# A nanobody on the strands of Cas2

The starting design is a nanobody that lays all three of its binding loops, CDR1, CDR2 and CDR3, against the CRISPR-associated endoribonuclease Cas2 from Pseudomonadota.

Target: MFIVITYDVRAHRTEIYKRLLLKFLTHEQNSVFAGDLTEAQYRKLRASISRIAIPDDRVLQFRAMNRHNIQASILEKNSGNGALTERSLLHHEMNALIL

Starting nanobody: QVQLAESGGGLVQPGGSLRLSCSASGGGGHPVYMGWYRQAPGKQRELVASIINVEIGPTNYADSVKGRFTISRDNVEKRVYLEMNNLKPEDTAVYYCNAIQRTRQYWGQGTQVTVSS

Predicted complex (target, then binder):
Amino acid sequence: MFIVITYDVRAHRTEIYKRLLLKFLTHEQNSVFAGDLTEAQYRKLRASISRIAIPDDRVLQFRAMNRHNIQASILEKNSGNGALTERSLLHHEMNALIL
Amino acid sequence: QVQLAESGGGLVQPGGSLRLSCSASGGGGHPVYMGWYRQAPGKQRELVASIINVEIGPTNYADSVKGRFTISRDNVEKRVYLEMNNLKPEDTAVYYCNAIQRTRQYWGQGTQVTVSS
Repeated sequence: MFIVITYDVRAHRTEIYKRLLLKFLTHEQNSVFAGDLTEAQYRKLRASISRIAIPDDRVLQFRAMNRHNIQASILEKNSGNGALTERSLLHHEMNALIL
Repeated sequence: QVQLAESGGGLVQPGGSLRLSCSASGGGGHPVYMGWYRQAPGKQRELVASIINVEIGPTNYADSVKGRFTISRDNVEKRVYLEMNNLKPEDTAVYYCNAIQRTRQYWGQGTQVTVSS
């Protein structure tokens, strides 16, 4: 599957995400990483993000099983003890269309 | 911070073609995602086509436009295009450029496309 991760976190946390993501993905530009992962590698990536994520971290994931079907989602923690949650960016952005 | 500028809309007869363009400026980098959405009167805004801004990046198309519309990008100019061929009356809508930079979404003001005899 093809994965793109981008993030918006406090400045002192950017290096944490960079070091993590370099284990799985290629650096494309500042705070943007992409590559092809197996399902097993993707599960490891998600688990690793879950271990480091805190409230206020904002992680956007693009996922495609092939290069022609893109799914976009936000990965976030709502509490420090909570599980990493995923919500569709497109579904969430439907309410912003009125702007 | 990111500003989007659309162009290329207009009035065209059924079976005709148009090319939409959207440029992104500001933001201190390249959008990771750019795309086109459309909204017809009385309907919700829907995805038309999108592209991930990586080398040989993934694309996505609405089923209703597959084989007729093509999205492409120019990284040097931070620009995305929508080639629209074999246009149909049901393609009539306001077309909006969309971009994501970092994790934030930005929208253009829209350009009208009207397909009518």

Residues are numbered sequentially along each chain, not by an antibody scheme. The structures are computed, and every effect comes from comparing modelled interfaces, with nothing measured.

The binder's Val32, Tyr33, Ile52 and Ile100 gather around Phe62, on a strand of the target. CDR2 also covers the target's Phe2 and Ile70 and hydrogen-bonds to its Arg67. In CDR3, Arg102 forms a salt bridge with the target's Asp8, and Thr103 lies among the neighbouring strand residues. Each round mutates the best design so far and is compared with it.

## CDR2 and its neighbours

Round 1. What happens when P58G takes a proline out of CDR2?

Result: The mutation is predicted to destabilize the complex greatly, so it is dropped. The binder's Pro58 rests on the target's Phe2, Arg67 and Ile70, whereas the glycine variant has no reliable placement. Glycine has no side chain and frees the backbone, so it probably sacrifices both packing and loop shape.

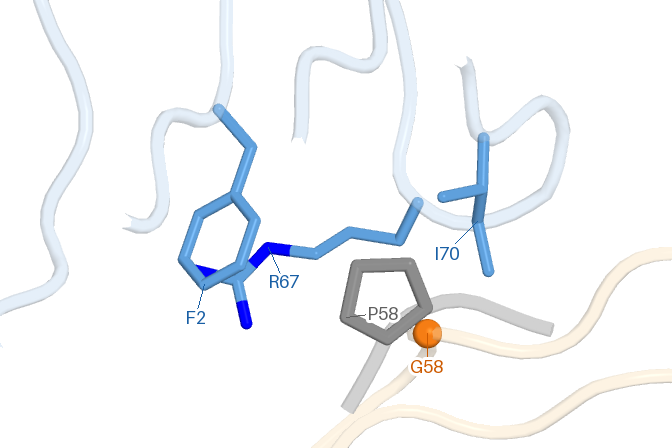
P58G near the target's Phe2, Arg67 and Ile70, with the old side chain gray, the new one orange and target residues blue. Only one of the repeated predictions is pictured each time, with dashes for its possible hydrogen bonds; only those that persist from model to model count as bonds in the text.

Round 2. How does the design respond to S50A/I52A/I100L, in CDR2 and CDR3?

Result: The modelled interaction gets much weaker, and the starting design stays. The binder's Ser50 only grazes the target's Ile70, but Ile52 covers Phe62 and Ile70, and Ile100 covers Leu60 and Phe62. The variant cannot be placed with confidence. Shrinking one hydrophobic side chain while reshaping another may uncover this patch, though no single mutation can be blamed.

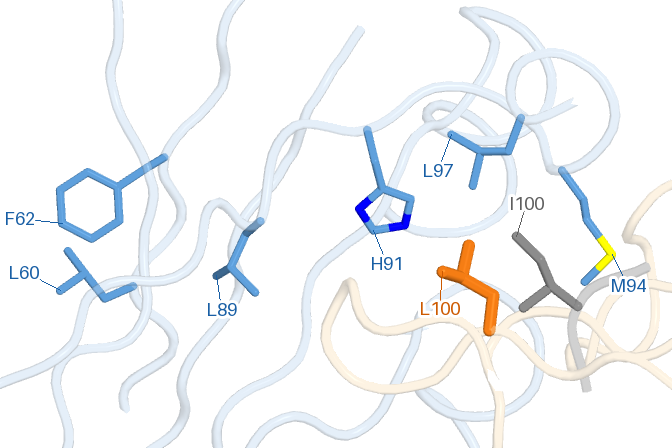
I100L with the target's Leu60, Phe62 and Leu89.

Round 3. And I52L/I56K, both in CDR2?

Result: This pair is predicted to stabilize the complex and is carried forward. The binder's Leu52 keeps the target's Phe62 and Ile70 and adds Phe2. Lys56 retains the backbone hydrogen bond to the target's Arg67, and the binder's Glu55 gains one to Glu28. Leucine branches farther from the backbone than isoleucine, which may extend its reach, but the two mutations share the credit.

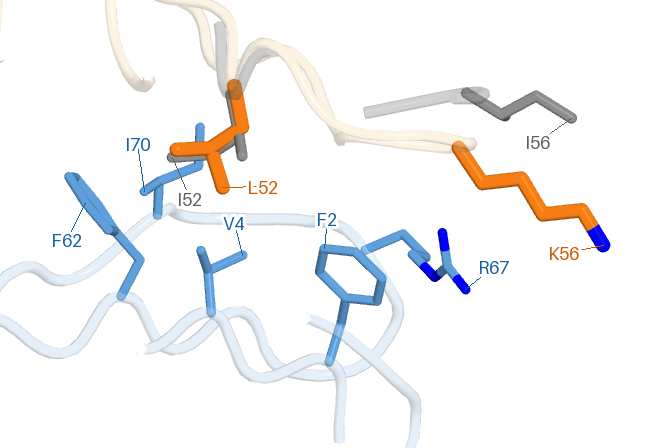
I52L/I56K with the target's Phe2, Val4, Phe62, Arg67 and Ile70.

## The loops flanking the hydrophobic patch

Round 4. What does G57P/R104L do to CDR2 and CDR3?

Result: It is predicted to destabilize the complex severely and is set aside. The binder's Gly57 just brushes the target's Phe2, while Arg104 packs against the target's Arg58 despite their like charges. Leucine would remove that repulsion, yet no dependable binding mode emerges. Proline may forbid a bend that glycine allows, although the pair cannot be separated.

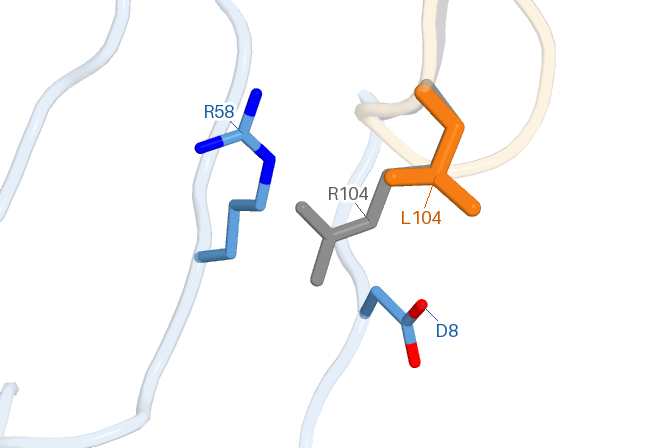
R104L with the target's Asp8 and Arg58.

Round 5. Where does Y33R/Q105Y, in CDR1 and CDR3, take the design?

Result: Toward a far weaker modelled interaction, so neither mutation is kept. The binder's Tyr33 lies on the target's Phe62 and Leu90, and Gln105 hydrogen-bonds to Glu93. With the variant's position uncertain, we can only infer that a charge beside hydrophobic residues, the loss of that bond, or both are costly.

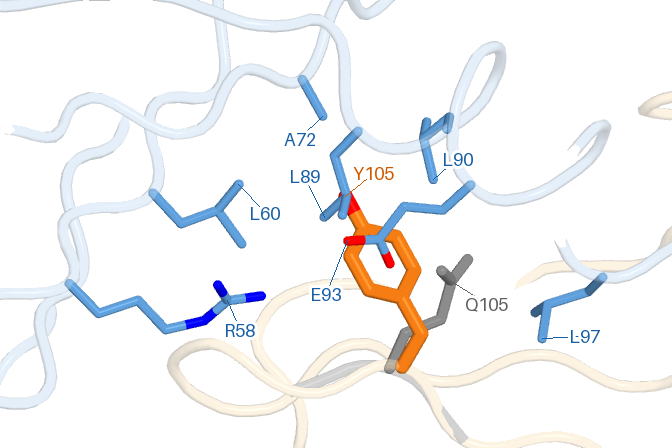
Q105Y with the target's Leu89, Leu90, Glu93 and Leu97.

Round 6. What about a negative charge in CDR1, as part of Y33D/L52I/I100L?

Result: The predicted complex is strongly destabilized, and the round 3 design stands. All three original side chains touch the target's Phe62, and the variant finds no convincing fit. Ile52 merely restores the starting residue, so suspicion falls more on aspartate, which is costly to shield from water, and on Leu100.

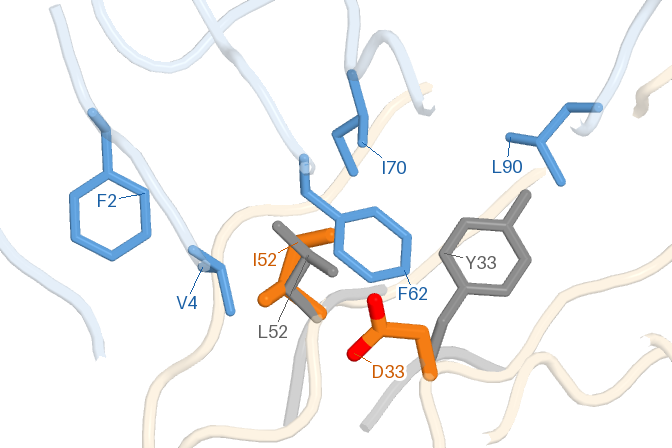
L52I and Y33D with the target's Phe2, Phe62, Ile70 and Leu90.

## CDR2 along Phe2 and Glu28

Round 7. How does CDR2 take the larger side chains of V54L/K56R/P58R?

Result: The modelled interaction weakens sharply, and the set is discarded. The binder's Val54 nestles among the target's Phe2, Val4, Glu28 and Ala34, Lys56 bonds through its backbone to Arg67, and Pro58 packs beside it. The variant has no trustworthy arrangement. Leucine might crowd the valine's niche, or arginine at binder position 58 might repel the target's Arg67.

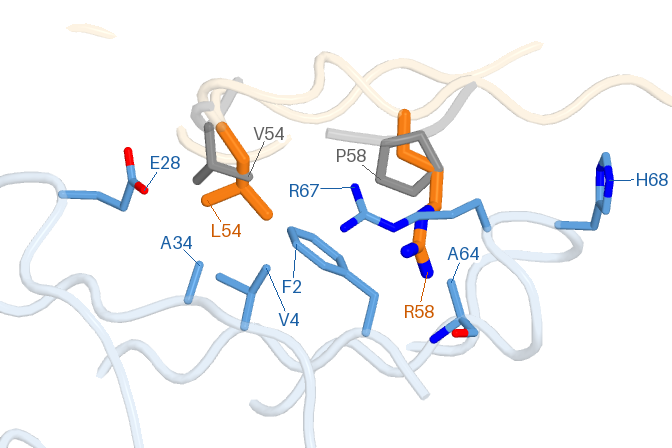
V54L and P58R with the target's Phe2, Val4, Glu28, Ala34 and Arg67.

Round 8. What follows from H30Y/N53L/E55K, in CDR1 and CDR2?

Result: The modelled interaction gets stronger, making this the best design so far. The binder's Tyr30 keeps the backbone hydrogen bond to the target's Gln29, and position 53 has no lasting contact before or after. Lys55 preserves the backbone bond to the target's Glu28 while removing a nearby like charge, a plausible but unisolated benefit. The binder's Tyr33 gains Ile70, while its framework residues Arg45 and Trp107 lose the target's Ile98 and Leu97.

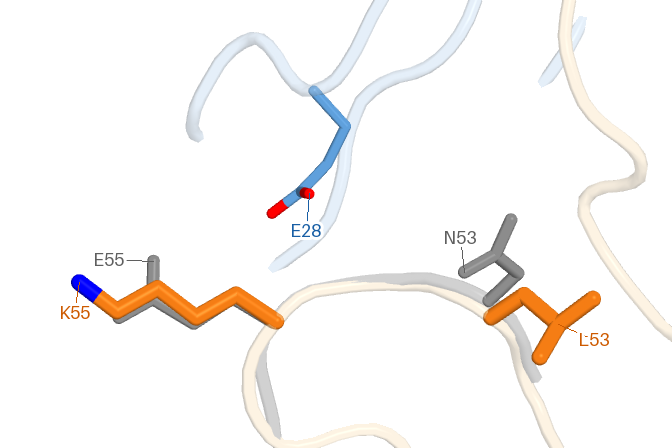
E55K and N53L with the target's Glu28.

Round 9. Suppose the glutamate returns, in K55E/K56R/P58V?

Result: The modelled interaction is essentially unchanged, so the round 8 design remains. The binder's Glu55 again sits near the target's Glu28, but Arg56 trades the backbone bond to Arg67 for packing on Phe2 and a salt bridge with Asp36. Val58 holds the target's Phe2 and Ile70 but not Arg67. The binder also loses backbone bonds to the target's Gln29 and Thr6, and packing on Ala34. Gains and losses may cancel; in this combination, at least, valine can replace proline.

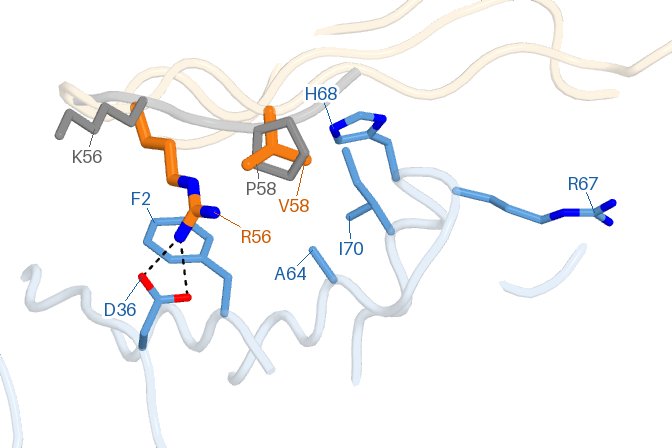
P58V and K56R with the target's Phe2, Asp36, Arg67 and Ile70.

## Around Phe62

Round 10. What is the effect of P58G/I100Q/R104T, across CDR2 and CDR3?

Result: A large predicted destabilization rules this set out. The binder gives up Pro58 against the target's Phe2, Arg67 and Ile70, Ile100 against Leu60 and Phe62, and Arg104 beside Arg58, and no clear placement survives. P58G was damaging alone, so this says little about the other two mutations.

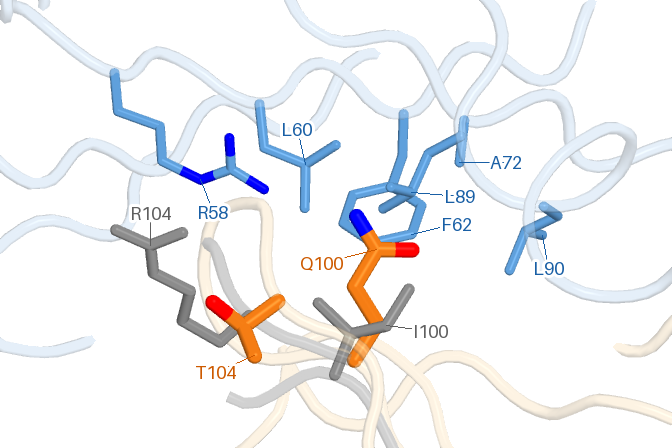
I100Q and R104T with the target's Arg58, Leu60 and Phe62.

Round 11. What does Y33R do by itself in CDR1?

Result: The modelled interaction becomes much weaker, and tyrosine stays. The binder's Tyr33 now spans the target's Phe62, Ile70 and Leu90, while the arginine variant cannot be positioned reliably. An aromatic ring probably suits these hydrophobic neighbours better than a flexible, charged chain. This mutation could by itself account for round 5.

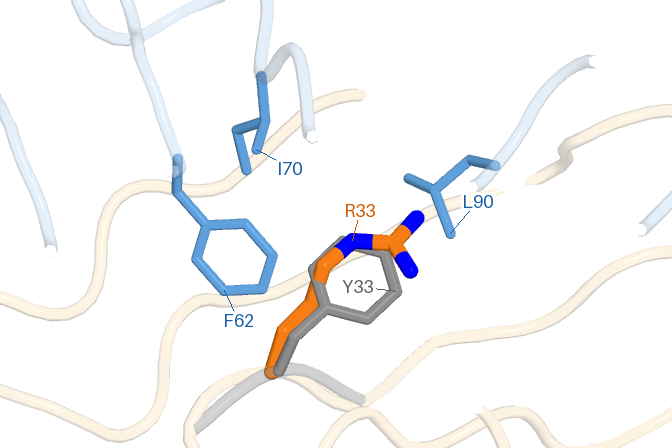
Y33R with the target's Phe62, Ile70 and Leu90.

Round 12. How does I100F, an aromatic ring in CDR3, fare?

Result: It is predicted to stabilize the complex and joins the design. The binder's Phe100 keeps the target's Leu60 and Phe62 and reaches Leu89, suggesting that the ring fills space isoleucine leaves open. The binder's Leu52 gains the target's Val4, and Thr103 gains hydrogen bonds to Asp8. Tyr33 loses the target's Leu90 and Arg102 its backbone bond to Thr6, but this single mutation still brings a net predicted gain.

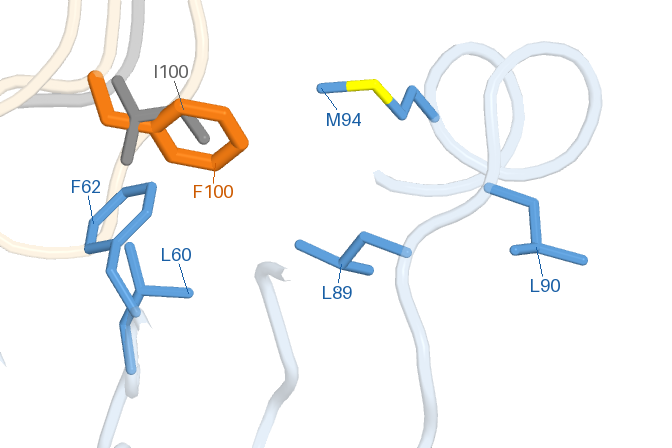
I100F with the target's Leu60, Phe62 and Leu89.

Round 13. What if bulk shifts from CDR3 to CDR1, with V32M/F100L?

Result: The modelled interaction is greatly weakened, so the round 12 design holds. The binder's Met32 keeps the target's Phe62 and adds its Thr6 and Val32, but Leu100 no longer reaches Leu89. The binder's Thr103 loses its bonds to Asp8, and Arg102 its packing on Ser31. Methionine may displace CDR3, or leucine may support it poorly. Extra contacts at one position do not guarantee a better interface.

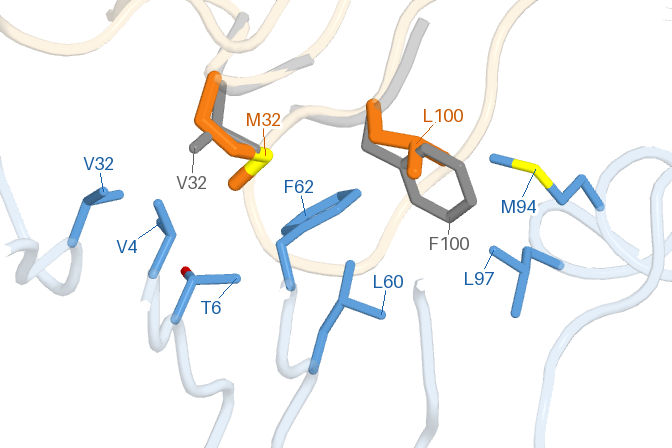
F100L and V32M with the target's Thr6, Val32, Leu60 and Phe62.

## Binder position 52 and the CDR3 edge

Round 14. What comes of L52N/Q105Y, in CDR2 and CDR3?

Result: The pair is predicted to destabilize the complex heavily and is not kept. The binder's Leu52 sits among the target's Phe2, Val4, Phe62 and Ile70, whereas Gln105 now only skims Met94 and Leu97. The variant's placement is unresolved. A polar amide in that hydrophobic cluster seems the likelier cause, but Tyr105 is never tested alone.

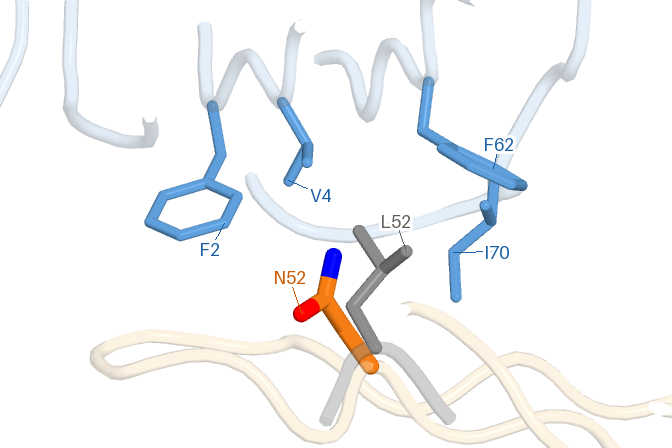
L52N with the target's Phe2, Val4, Phe62 and Ile70.

Round 15. How do the same two loops respond to L52I/P58G/R102S?

Result: With a far weaker modelled interaction, which leaves the best design so far in place. Besides altering two CDR2 packing residues, this removes the binder's Arg102, which forms a salt bridge with the target's Asp8 and hydrogen-bonds to Ser31 and the Tyr7 backbone. No credible fit remains. Serine is probably too short for that network, but P58G obscures its cost.

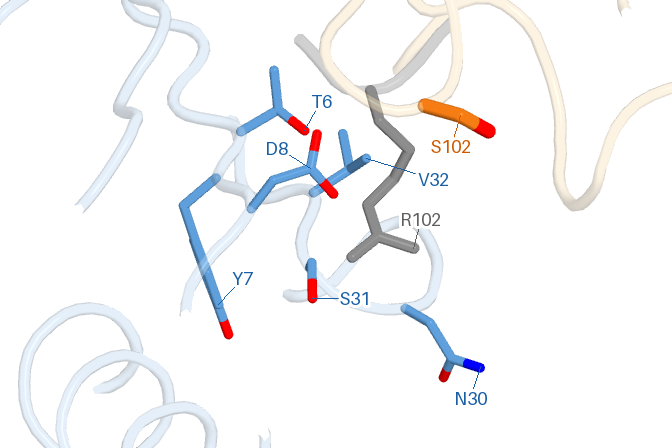
R102S with the target's Tyr7, Asp8 and Ser31.

Round 16. Does R104K, one positive residue for another in CDR3, matter?

Result: The predicted stability hardly moves, and arginine is retained. In this design the binder's Arg104 has no persistent target contact, and lysine only grazes the target's Asp8. A lightly engaged position plausibly accepts either.

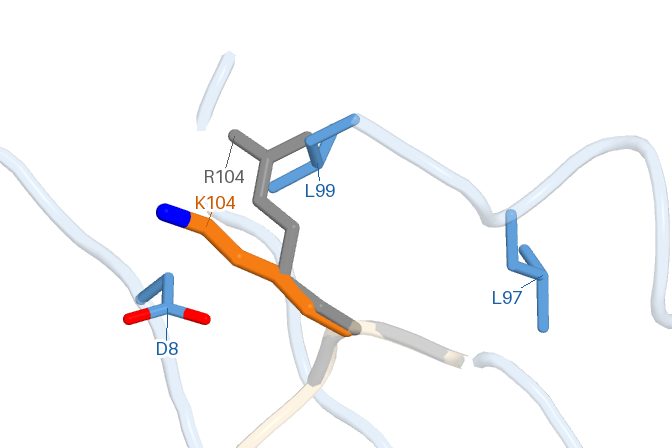
R104K with the target's Asp8, Leu97 and Leu99.

Round 17. And L52Y/K56Q/T103Y, in CDR2 and CDR3?

Result: The set is predicted to destabilize the complex greatly and is dropped. The binder's Lys56 has only glancing contacts, but Leu52 fills its hydrophobic cluster. Thr103 packs among the target's Thr6, Tyr7, Asp8, Arg58 and Leu60, hydrogen-bonding to Asp8 and Arg58. The variant cannot be docked confidently, perhaps because tyrosine overfills one or both sites.

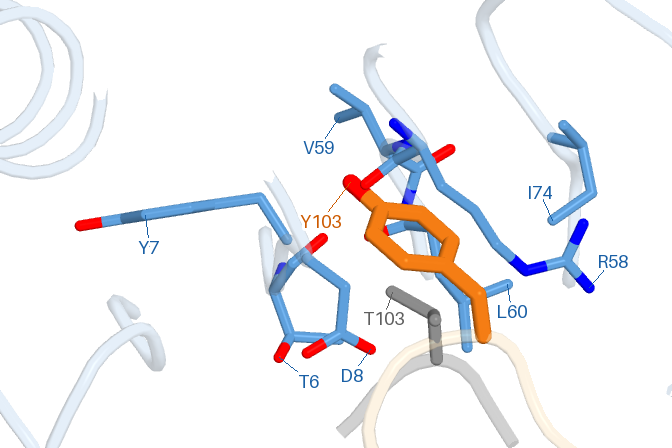
T103Y with the target's Thr6, Tyr7, Asp8, Arg58 and Leu60.

## What the predictions favor

The best design overall comes from round 12 and carries H30Y/I52L/N53L/E55K/I56K/I100F. Its interface is modelled with confidence, and its predicted interaction is far stronger than that of the start.

Final nanobody: QVQLAESGGGLVQPGGSLRLSCSASGGGGYPVYMGWYRQAPGKQRELVASILLVKKGPTNYADSVKGRFTISRDNVEKRVYLEMNNLKPEDTAVYYCNAFQRTRQYWGQGTQVTVSS

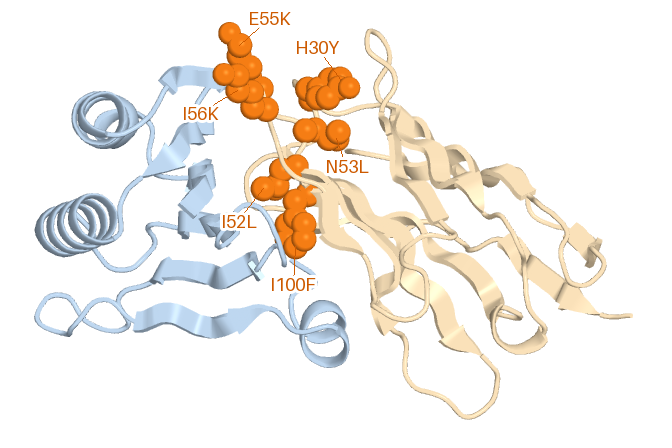
The final complex, with the target pale blue, the binder pale orange and side chains that differ from the start as orange spheres.

The predictions favor close hydrophobic cover of the target's Phe2, Val4, Leu60, Phe62, Ile70 and Leu89. On the binder, that means leucine at 52, aromatic rings at 33 and 100, compact valines at 32 and 54, and proline, or possibly valine, at 58. Single mutations support the choices at 33, 58 and 100; the others rest on contacts and combined changes.

At the polar margins, the models favor the binder's long, positive Arg102 and small, hydrogen-bonding Thr103 against the target's Asp8, and probably a lysine over a glutamate at 55, near the target's Glu28. Binder position 104 accepts arginine or lysine.

The predictions argue most clearly against glycine at binder position 58 and arginine at 33. More tentatively, they discourage polar or much smaller residues in the hydrophobic patch, leucine at 100, and extra bulk at 32, 52, 54 or 103.